# Designing a minibinder against MobB

The target is the MobB mobilization protein from Methylobacteriaceae.

Target sequence: MPGQRGSETRILTRQVGIRLTPEEYERLLGEAEAAGLTLATLTRKRLLGLHITAQVDGELIRELRRLGGLAKLAIRTPGMAEAGRLALADIRSAIAHLAEPPS

Starting binder: MSEDLVLSEEDRRKLAALFDPGISPEEKIRLGESLMAYARERLAARRAEREARGEPPTRRERIADVIDRVLHILLSPFLRVMRRRLRS

Predicted complex (target, then binder):
């Protein structure tokens, strides 16, 4: 299988296929060219980095989601509705921020 | 490091207990006050560390700050409601 053999090296012997939109493909290709990397190498570095980051970000996202549930409960609770709305807005902004990796 | 960014397992249990109908209002107030003090202390510690480093907060540190601020925002009125319920 192509890539499995890496035909070139035994270290990289497994392959994963992904589908990309044309815009995603062009973006990744441009990033690879700017960095002096092949598309495959850039993609691998991003996947490995995102995997490590996703574990930590996953813990933070789960915590934010728990608090989101409490904020929604607070919105329906007399005397807490304004606090619930403020908290939920902050939580939603934080989750959106984590979903957009800056680099 | 990442443990400092999320709630400890013990503090997650305290938070869950606030919504457990089997827990007395007096105990809920104690747990809520403990959680608010915890959130305040975490925020202050992260700020002090950033100031000592002379660096801006990382993305994850900013999210941890949101978590602790949200705890404070929600627990303040929660404690007020619980104390009012003890009087009625």
């Amino acid at each position: 299988m192509p890539g499995q053999r890496g035909s070139e090296t035994r270290i990289l012997t497994r392959q994963v296929g992904i589908r990309l939109t044309p815009e995603e493909y062009e973006r990744l290709l441009g990033e690879a060219e700017a960095a002096g990397l092949t598309l495959a190498t850039l993609t691998r570095k991003r996947l490995l980095g995102l995997h490590i980051t996703a574990q930590v970000d996953g813990e933070l996202i789960r915590e934010l989601r728990r608090l989101g549930g409490l904020a929604k409960l607070a919105i329906r609770t007399p005397g807490m509705a304004e606090a619930g709305r403020l908290a939920l807005a902050d939580i939603r902004s934080a989750i959106a921020h984590l979903a957009e990796p800056p680099s | 490091m990442s443990e400092d960014l999320v709630l400890s397992e013990e503090d997650r249990r305290k938070l869950a207990a606030l919504f457990d109908p089997g827990i007395s209002p007096e105990e809920k107030i104690r747990l809520g006050e403990s959680l608010m003090a915890y959130a305040r202390e975490r925020l202050a510690a992260r700020r002090a560390e950033r100031e000592a480093r002379g660096e801006p907060p990382t993305r994850r540190e900013r999210i941890a700050d949101v978590i602790d601020r949200v705890l404070h925002i929600l627990l303040s009125p929660f404690l007020r409601v619980m104390r009012r319920r003890l009087r009625s």

All structures and outcomes described here are model predictions, not experimental measurements.

## The binding face of helix 3

Does L74G hurt binding compared with the starting binder, our initial reference?

Result: Yes, predicted binding suffers badly. Leu74, in the binder's helix 3, nestles against the target's Leu70, Ala71 and Ala87. Glycine has no side chain to cover this nonpolar patch, which may explain why the mutant cannot be placed reliably on the target. Leucine stays.

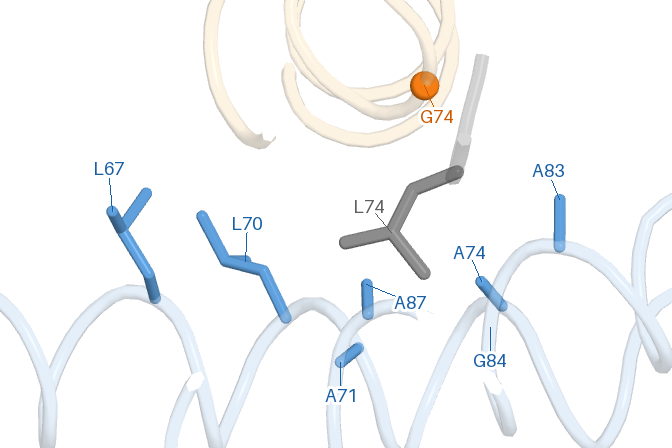
L74G, with the old side chain in gray, the replacement in orange and target residues, including Leu70, Ala71 and Ala87, in blue. Here and below, any dashes link polar atoms that lie close in one sampled model; a bond that most other predictions lack is treated as absent in the text.

Can you tell whether L7S, R59H and R60D together compromise binding?

Result: They do, severely, in the prediction, and are dropped. In the reference, the binder's loop residue Leu7 touches target Glu63. Binder Arg59 and Arg60 form salt bridges with target Asp57, and Arg60 also leans on target Val56 and Leu60. The mutant has no dependable pose. An aspartate facing Asp57 could turn attraction into repulsion, but no single replacement can be blamed.

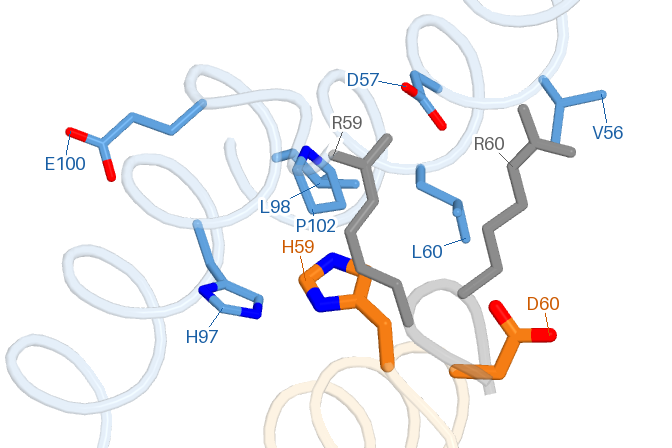
R59H and R60D laid onto the reference pose, near target Val56, Asp57 and Leu60.

Is the V66A mutant a better binder than the reference?

Result: No, it is predicted to be far poorer. Binder Val66 rests against target Asp90 and Ala94, whereas alanine only grazes Ala94. Further along helix 3, Ile73 gains contact with target Ala87 and Pro77 with target Ala83, but these apparently cannot make up for the lost bulk. Valine stays.

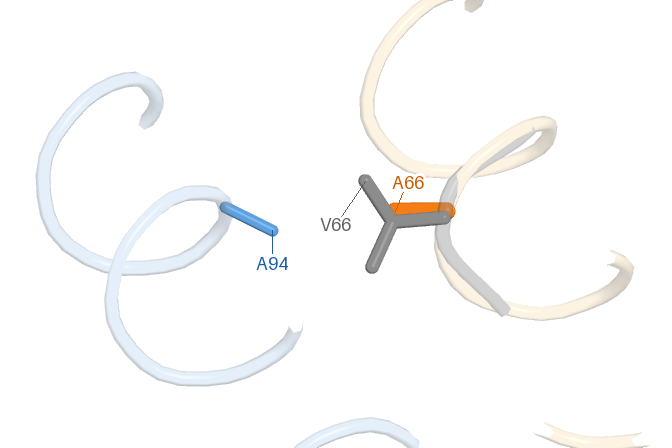
V66A beside target Ala94, with the old binder laid onto the new pose.

Does L74I hurt binding?

Result: Yes, modelled binding is weaker, so leucine is kept. Like leucine, isoleucine meets target Leu70, Ala71 and Ala87, so the contacts do not explain the loss. Perhaps its branch, which lies closer to the backbone, suits the helix or the patch less well.

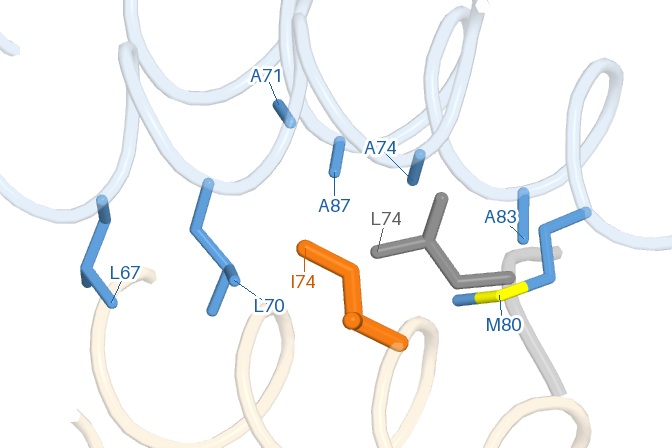
L74I among target Leu70, Ala71 and Ala87.

Would I67F, I73M and F78L together compromise binding?

Result: Yes, computed binding falls sharply, and the reference stands. In the reference's helix 3, Ile67 sits against target Glu63, Leu64 and Leu67, Ile73 meets target Ala83, and Phe78 skims target Met80. The mutant finds no convincing placement, although every replacement is hydrophobic. A ring at position 67 might crowd the interface, but its effect is not isolated.

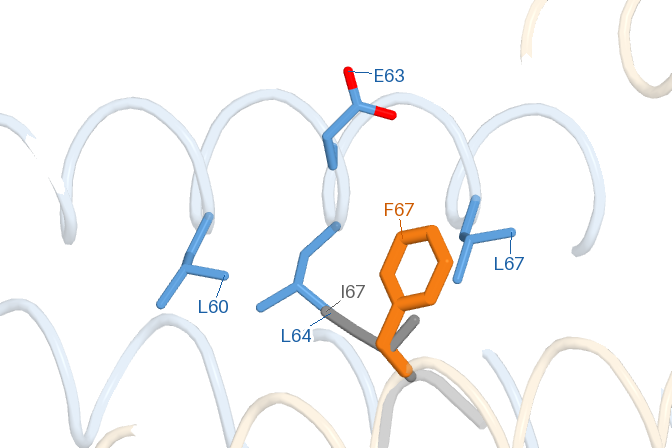
I67F beside target Leu60, Glu63, Leu64 and Leu67.

## The rim, the centre and the scaffold

Does the V81I mutant bind better than the reference?

Result: Yes, it is the better predicted binder and becomes the reference. Val81, far along the binder's helix 3, hardly reaches target Met80. Isoleucine is one carbon larger and settles against that methionine, plausibly burying more nonpolar surface at the rim of the interface.

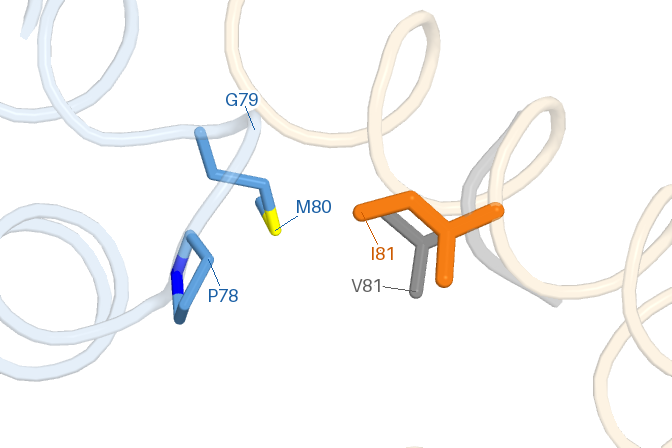
V81I beside target Pro78, Gly79 and Met80.

Does L71V hurt binding?

Result: No, predicted binding is essentially unchanged. In this reference, binder Leu71 only brushes target Leu67, and the shorter valine makes no lasting contact. There seems to be little to lose at this helix 3 position. The reference keeps leucine.

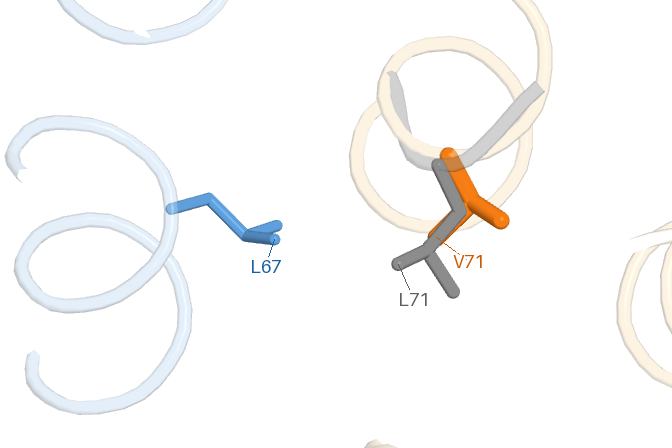
L71V near target Leu67.

Can you tell whether L74E compromises binding?

Result: It does, drastically, according to the model, and is discarded. Leucine's fit against target Leu70, Ala71 and Ala87 gives way to a complex with no trustworthy pose. Burying a charge in that nonpolar patch is probably costly. Taken with glycine and isoleucine, glutamate suggests that binder position 74 needs both leucine's hydrophobicity and its shape.

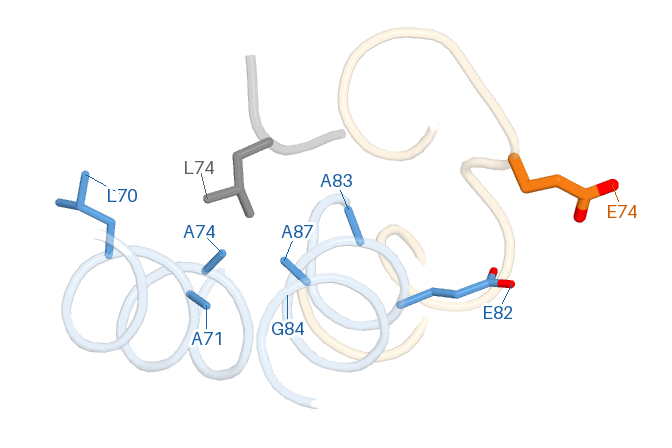
L74E laid onto the reference pose, near target Leu70, Ala71 and Ala87.

Is the R50I mutant a better binder than the reference?

Result: No, they are predicted to be on par, and arginine stays. Position 50 lies in the binder's helix 2, where neither side chain keeps in touch with the target. That may be why so large a chemical change matters so little.

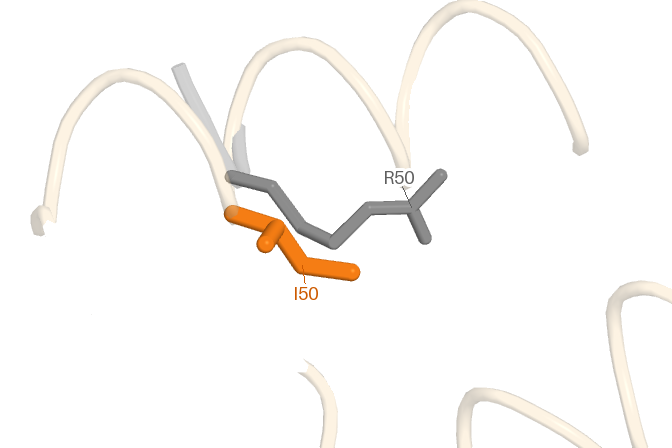
R50I, with no target residue near enough to draw.

Does I63F hurt binding?

Result: Yes, expected binding drops. Ile63, in the binder's helix 3, fits among target Leu60, Leu64, Ala94 and Leu98. Phenylalanine trades Leu64 for target His97, while binder Val6 loses target Glu59 and Leu60. The ring may be too bulky to sit the same way, disturbing the binder's N-terminal loop. Isoleucine is retained.

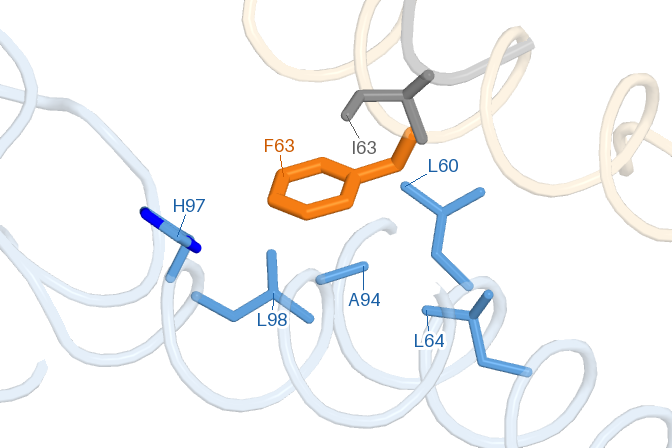
I63F among target Leu60, Leu64, Ala94, His97 and Leu98.

## Around the target's Asp57 and Glu63

Do D11A, A16E and R60Y together compromise binding?

Result: They don't; they strengthen predicted binding, and this mutant becomes the reference. Binder positions 11 and 16, in helix 1, make no consistent target contact before or after. At position 60, tyrosine exchanges arginine's salt bridge for a hydrogen bond and close contact with target Asp57, keeps target Val56 and Leu60, and reaches target Leu98. Target Glu63 also gains a contact with binder Val6 and a hydrogen bond to the backbone of binder Leu7. A ring tipped with a hydroxyl plausibly suits the partly oily, partly acidic surface around Asp57, though this mutant cannot assign it the credit.

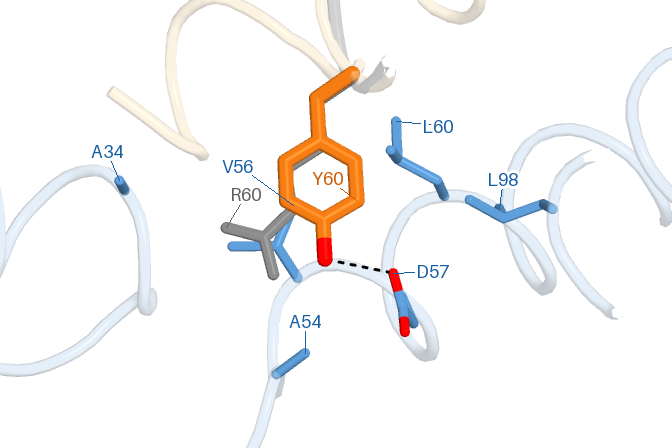
R60Y near target Val56, Asp57, Leu60 and Leu98, with the old binder laid onto the new pose.

Is the mutant carrying L7K, R40Q and H72V a better binder than the reference?

Result: No, their modelled binding is about equal, so the reference stands. Binder positions 40 and 72, in helices 2 and 3, have no stable target contact in either design. Lys7 gives up leucine's contact and backbone hydrogen bond with target Glu63, and binder Val6 lets go of the target too. Meanwhile, binder Arg12 reaches target Leu67, and binder Glu9 meets Glu63 despite their like charges. The loop seems able to rearrange at little net cost.

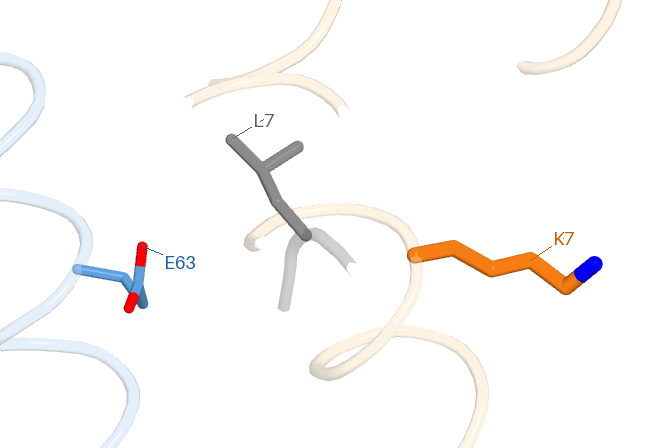
L7K near target Glu63.

Do Y60R, V70A and I81V together hurt binding?

Result: Yes, predicted binding weakens, and none is kept. Binder Arg60 regains its salt bridge with target Asp57 but loses target Val56 and Leu98, and lies near the target's positively charged Arg46. Binder Arg59 loses its own bridge, and the loop loosens its hold on target Glu63. Shrinking binder Val70 preserves contact with target Ile91 but not Leu67 or Ala87, while Val81 falls short of target Gly79 and Met80. Any of these losses could contribute.

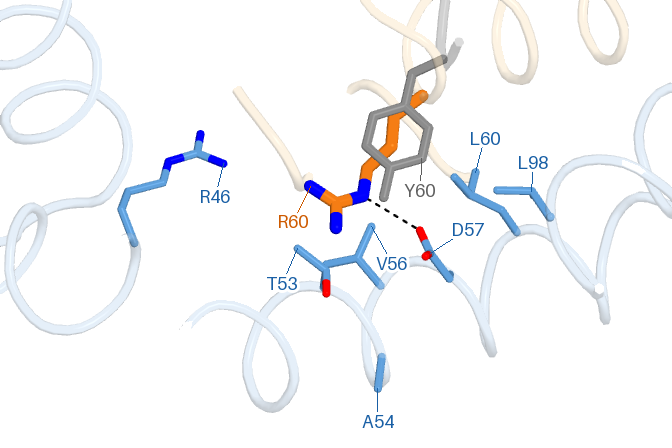
Y60R near target Arg46, Val56, Asp57, Leu60 and Leu98.

## Helix 2 and the start of helix 3

Would Y38G compromise binding?

Result: Yes, computed binding is weaker, so tyrosine stays. Neither residue at this position in the binder's helix 2 holds a target contact, so the effect is presumably indirect. Binder Val6 loses target Glu59, binder Leu7 its hydrogen bond to target Glu63, and binder Tyr60 its contact with target Leu98, although binder Ile67 regains target Leu64. Glycine tends to destabilize helices and may loosen the scaffold behind the interface.

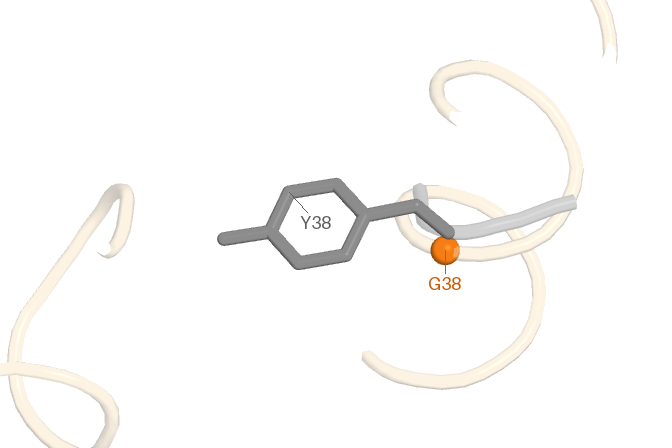
Y38G, with no target residue close enough to show.

Does combining L7K, Y60R and L71V make a better binder?

Result: No, the mutant is predicted to be poorer and is set aside. Binder Lys7 and Val71 have no lasting target contact, and Arg60 retains only target Val56. In the binder's loop, Val6 disengages while Leu5 meets target Leu60. L7K and L71V have each appeared in mutants with little predicted change, so losing Tyr60 is the likeliest cause, though it is not tested alone.

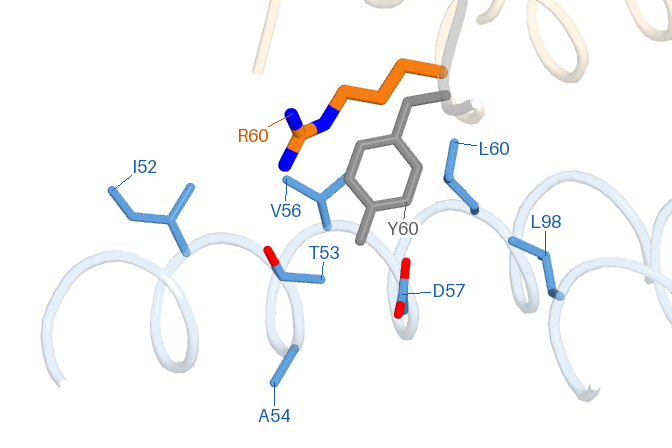
Y60R near target Val56, Asp57, Leu60 and Leu98.

Do L5N, V6N and I63F together hurt binding?

Result: Yes, modelled binding is much weaker, and the reference stands. In the binder's loop, Asn5 loses leucine's faint touch on target Val56 and Leu60, and Asn6 only skims target Glu59, Leu60 and Glu63, where valine sits snugly. Binder Phe63 keeps target Leu60 and Leu98 but loses Leu64 and Ala94, and binder Tyr60 parts from target Asp57. I63F is unfavorable alone in an earlier reference, and making the loop polar may compound the damage.

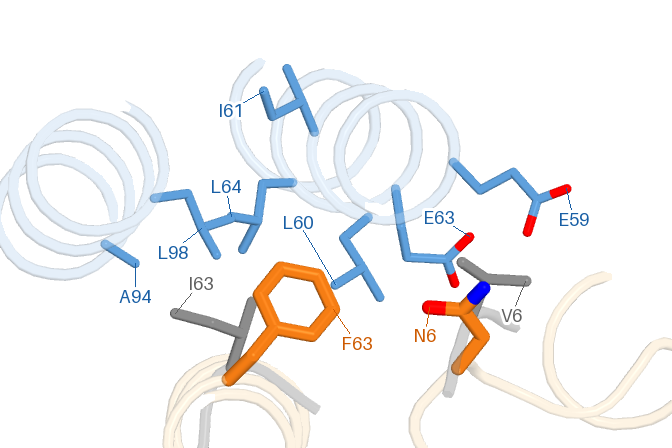
I63F and V6N near target Glu59, Leu60, Glu63, Leu64, Ala94 and Leu98.

Can you tell whether I63Q compromises binding?

Result: It does, with a large predicted loss, and isoleucine stays. Binder Ile63 is surrounded by target Leu60, Leu64, Ala94 and Leu98, whose side chains offer no hydrogen bonds to a glutamine amide. The mutant's position on the target is uncertain. Together with I63F, this suggests a pocket that prefers a nonpolar side chain of moderate size.

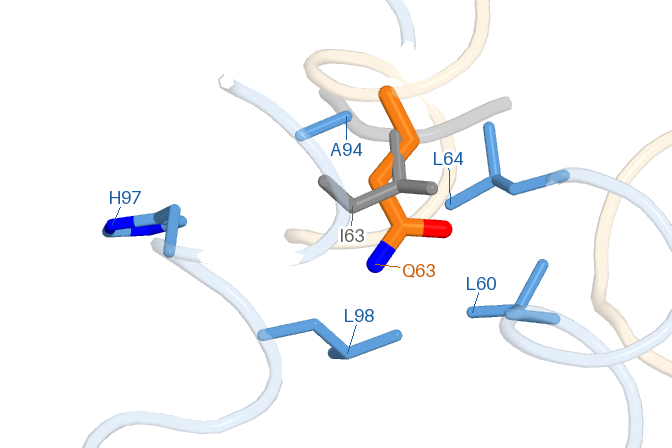
I63Q laid onto the reference pose, among target Leu60, Leu64, Ala94 and Leu98.

## The whole interface

The best design carries D11A, A16E, R60Y and V81I. It is predicted to bind far better than the starting binder, and its interface is modelled with confidence.

Final binder: MSEDLVLSEEARRKLEALFDPGISPEEKIRLGESLMAYARERLAARRAEREARGEPPTRYERIADVIDRVLHILLSPFLRIMRRRLRS

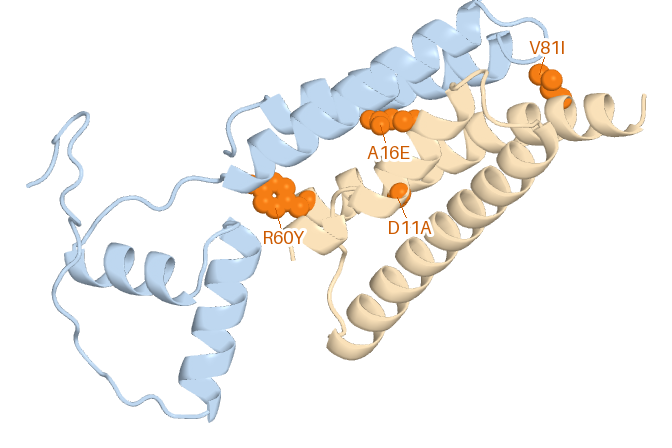
The final complex, with the target in pale blue, the binder in pale orange and side chains that differ from the start as orange spheres.

The predictions favor a binder whose helix 3 presents closely fitted aliphatic side chains to the target's helices. The clearest cases are Ile63 in the pocket around target Leu60 and Leu98, Val66 against target Asp90 and Ala94, and Leu74 against target Leu70, Ala71 and Ala87. Binder Ile67, Val70 and Ile73 continue this face, though they are changed only in combinations. At one end, Ile81 is favored over valine beside target Met80. At the other, designs with Tyr60 are favored over those with arginine, always with other replacements alongside.

Around this core, the modelled complex has salt bridges from binder Arg12, Arg59 and Arg69 to target Glu63, Asp57 and Asp90, respectively. Binder Leu15 and Phe19 cover target Leu70, and Val6 offers a nonpolar contact to target Leu60, but none of these is tested alone. Binder positions 7, 40, 50, 71 and 72 appear tolerant of the replacements tried.

The predictions argue against shrinking Val66 or Leu74, altering the branching at position 74, putting a ring at position 63, and introducing polar or charged side chains into the hydrophobic core. They also disfavor glycine in place of Tyr38, which appears to support the interface without being part of it.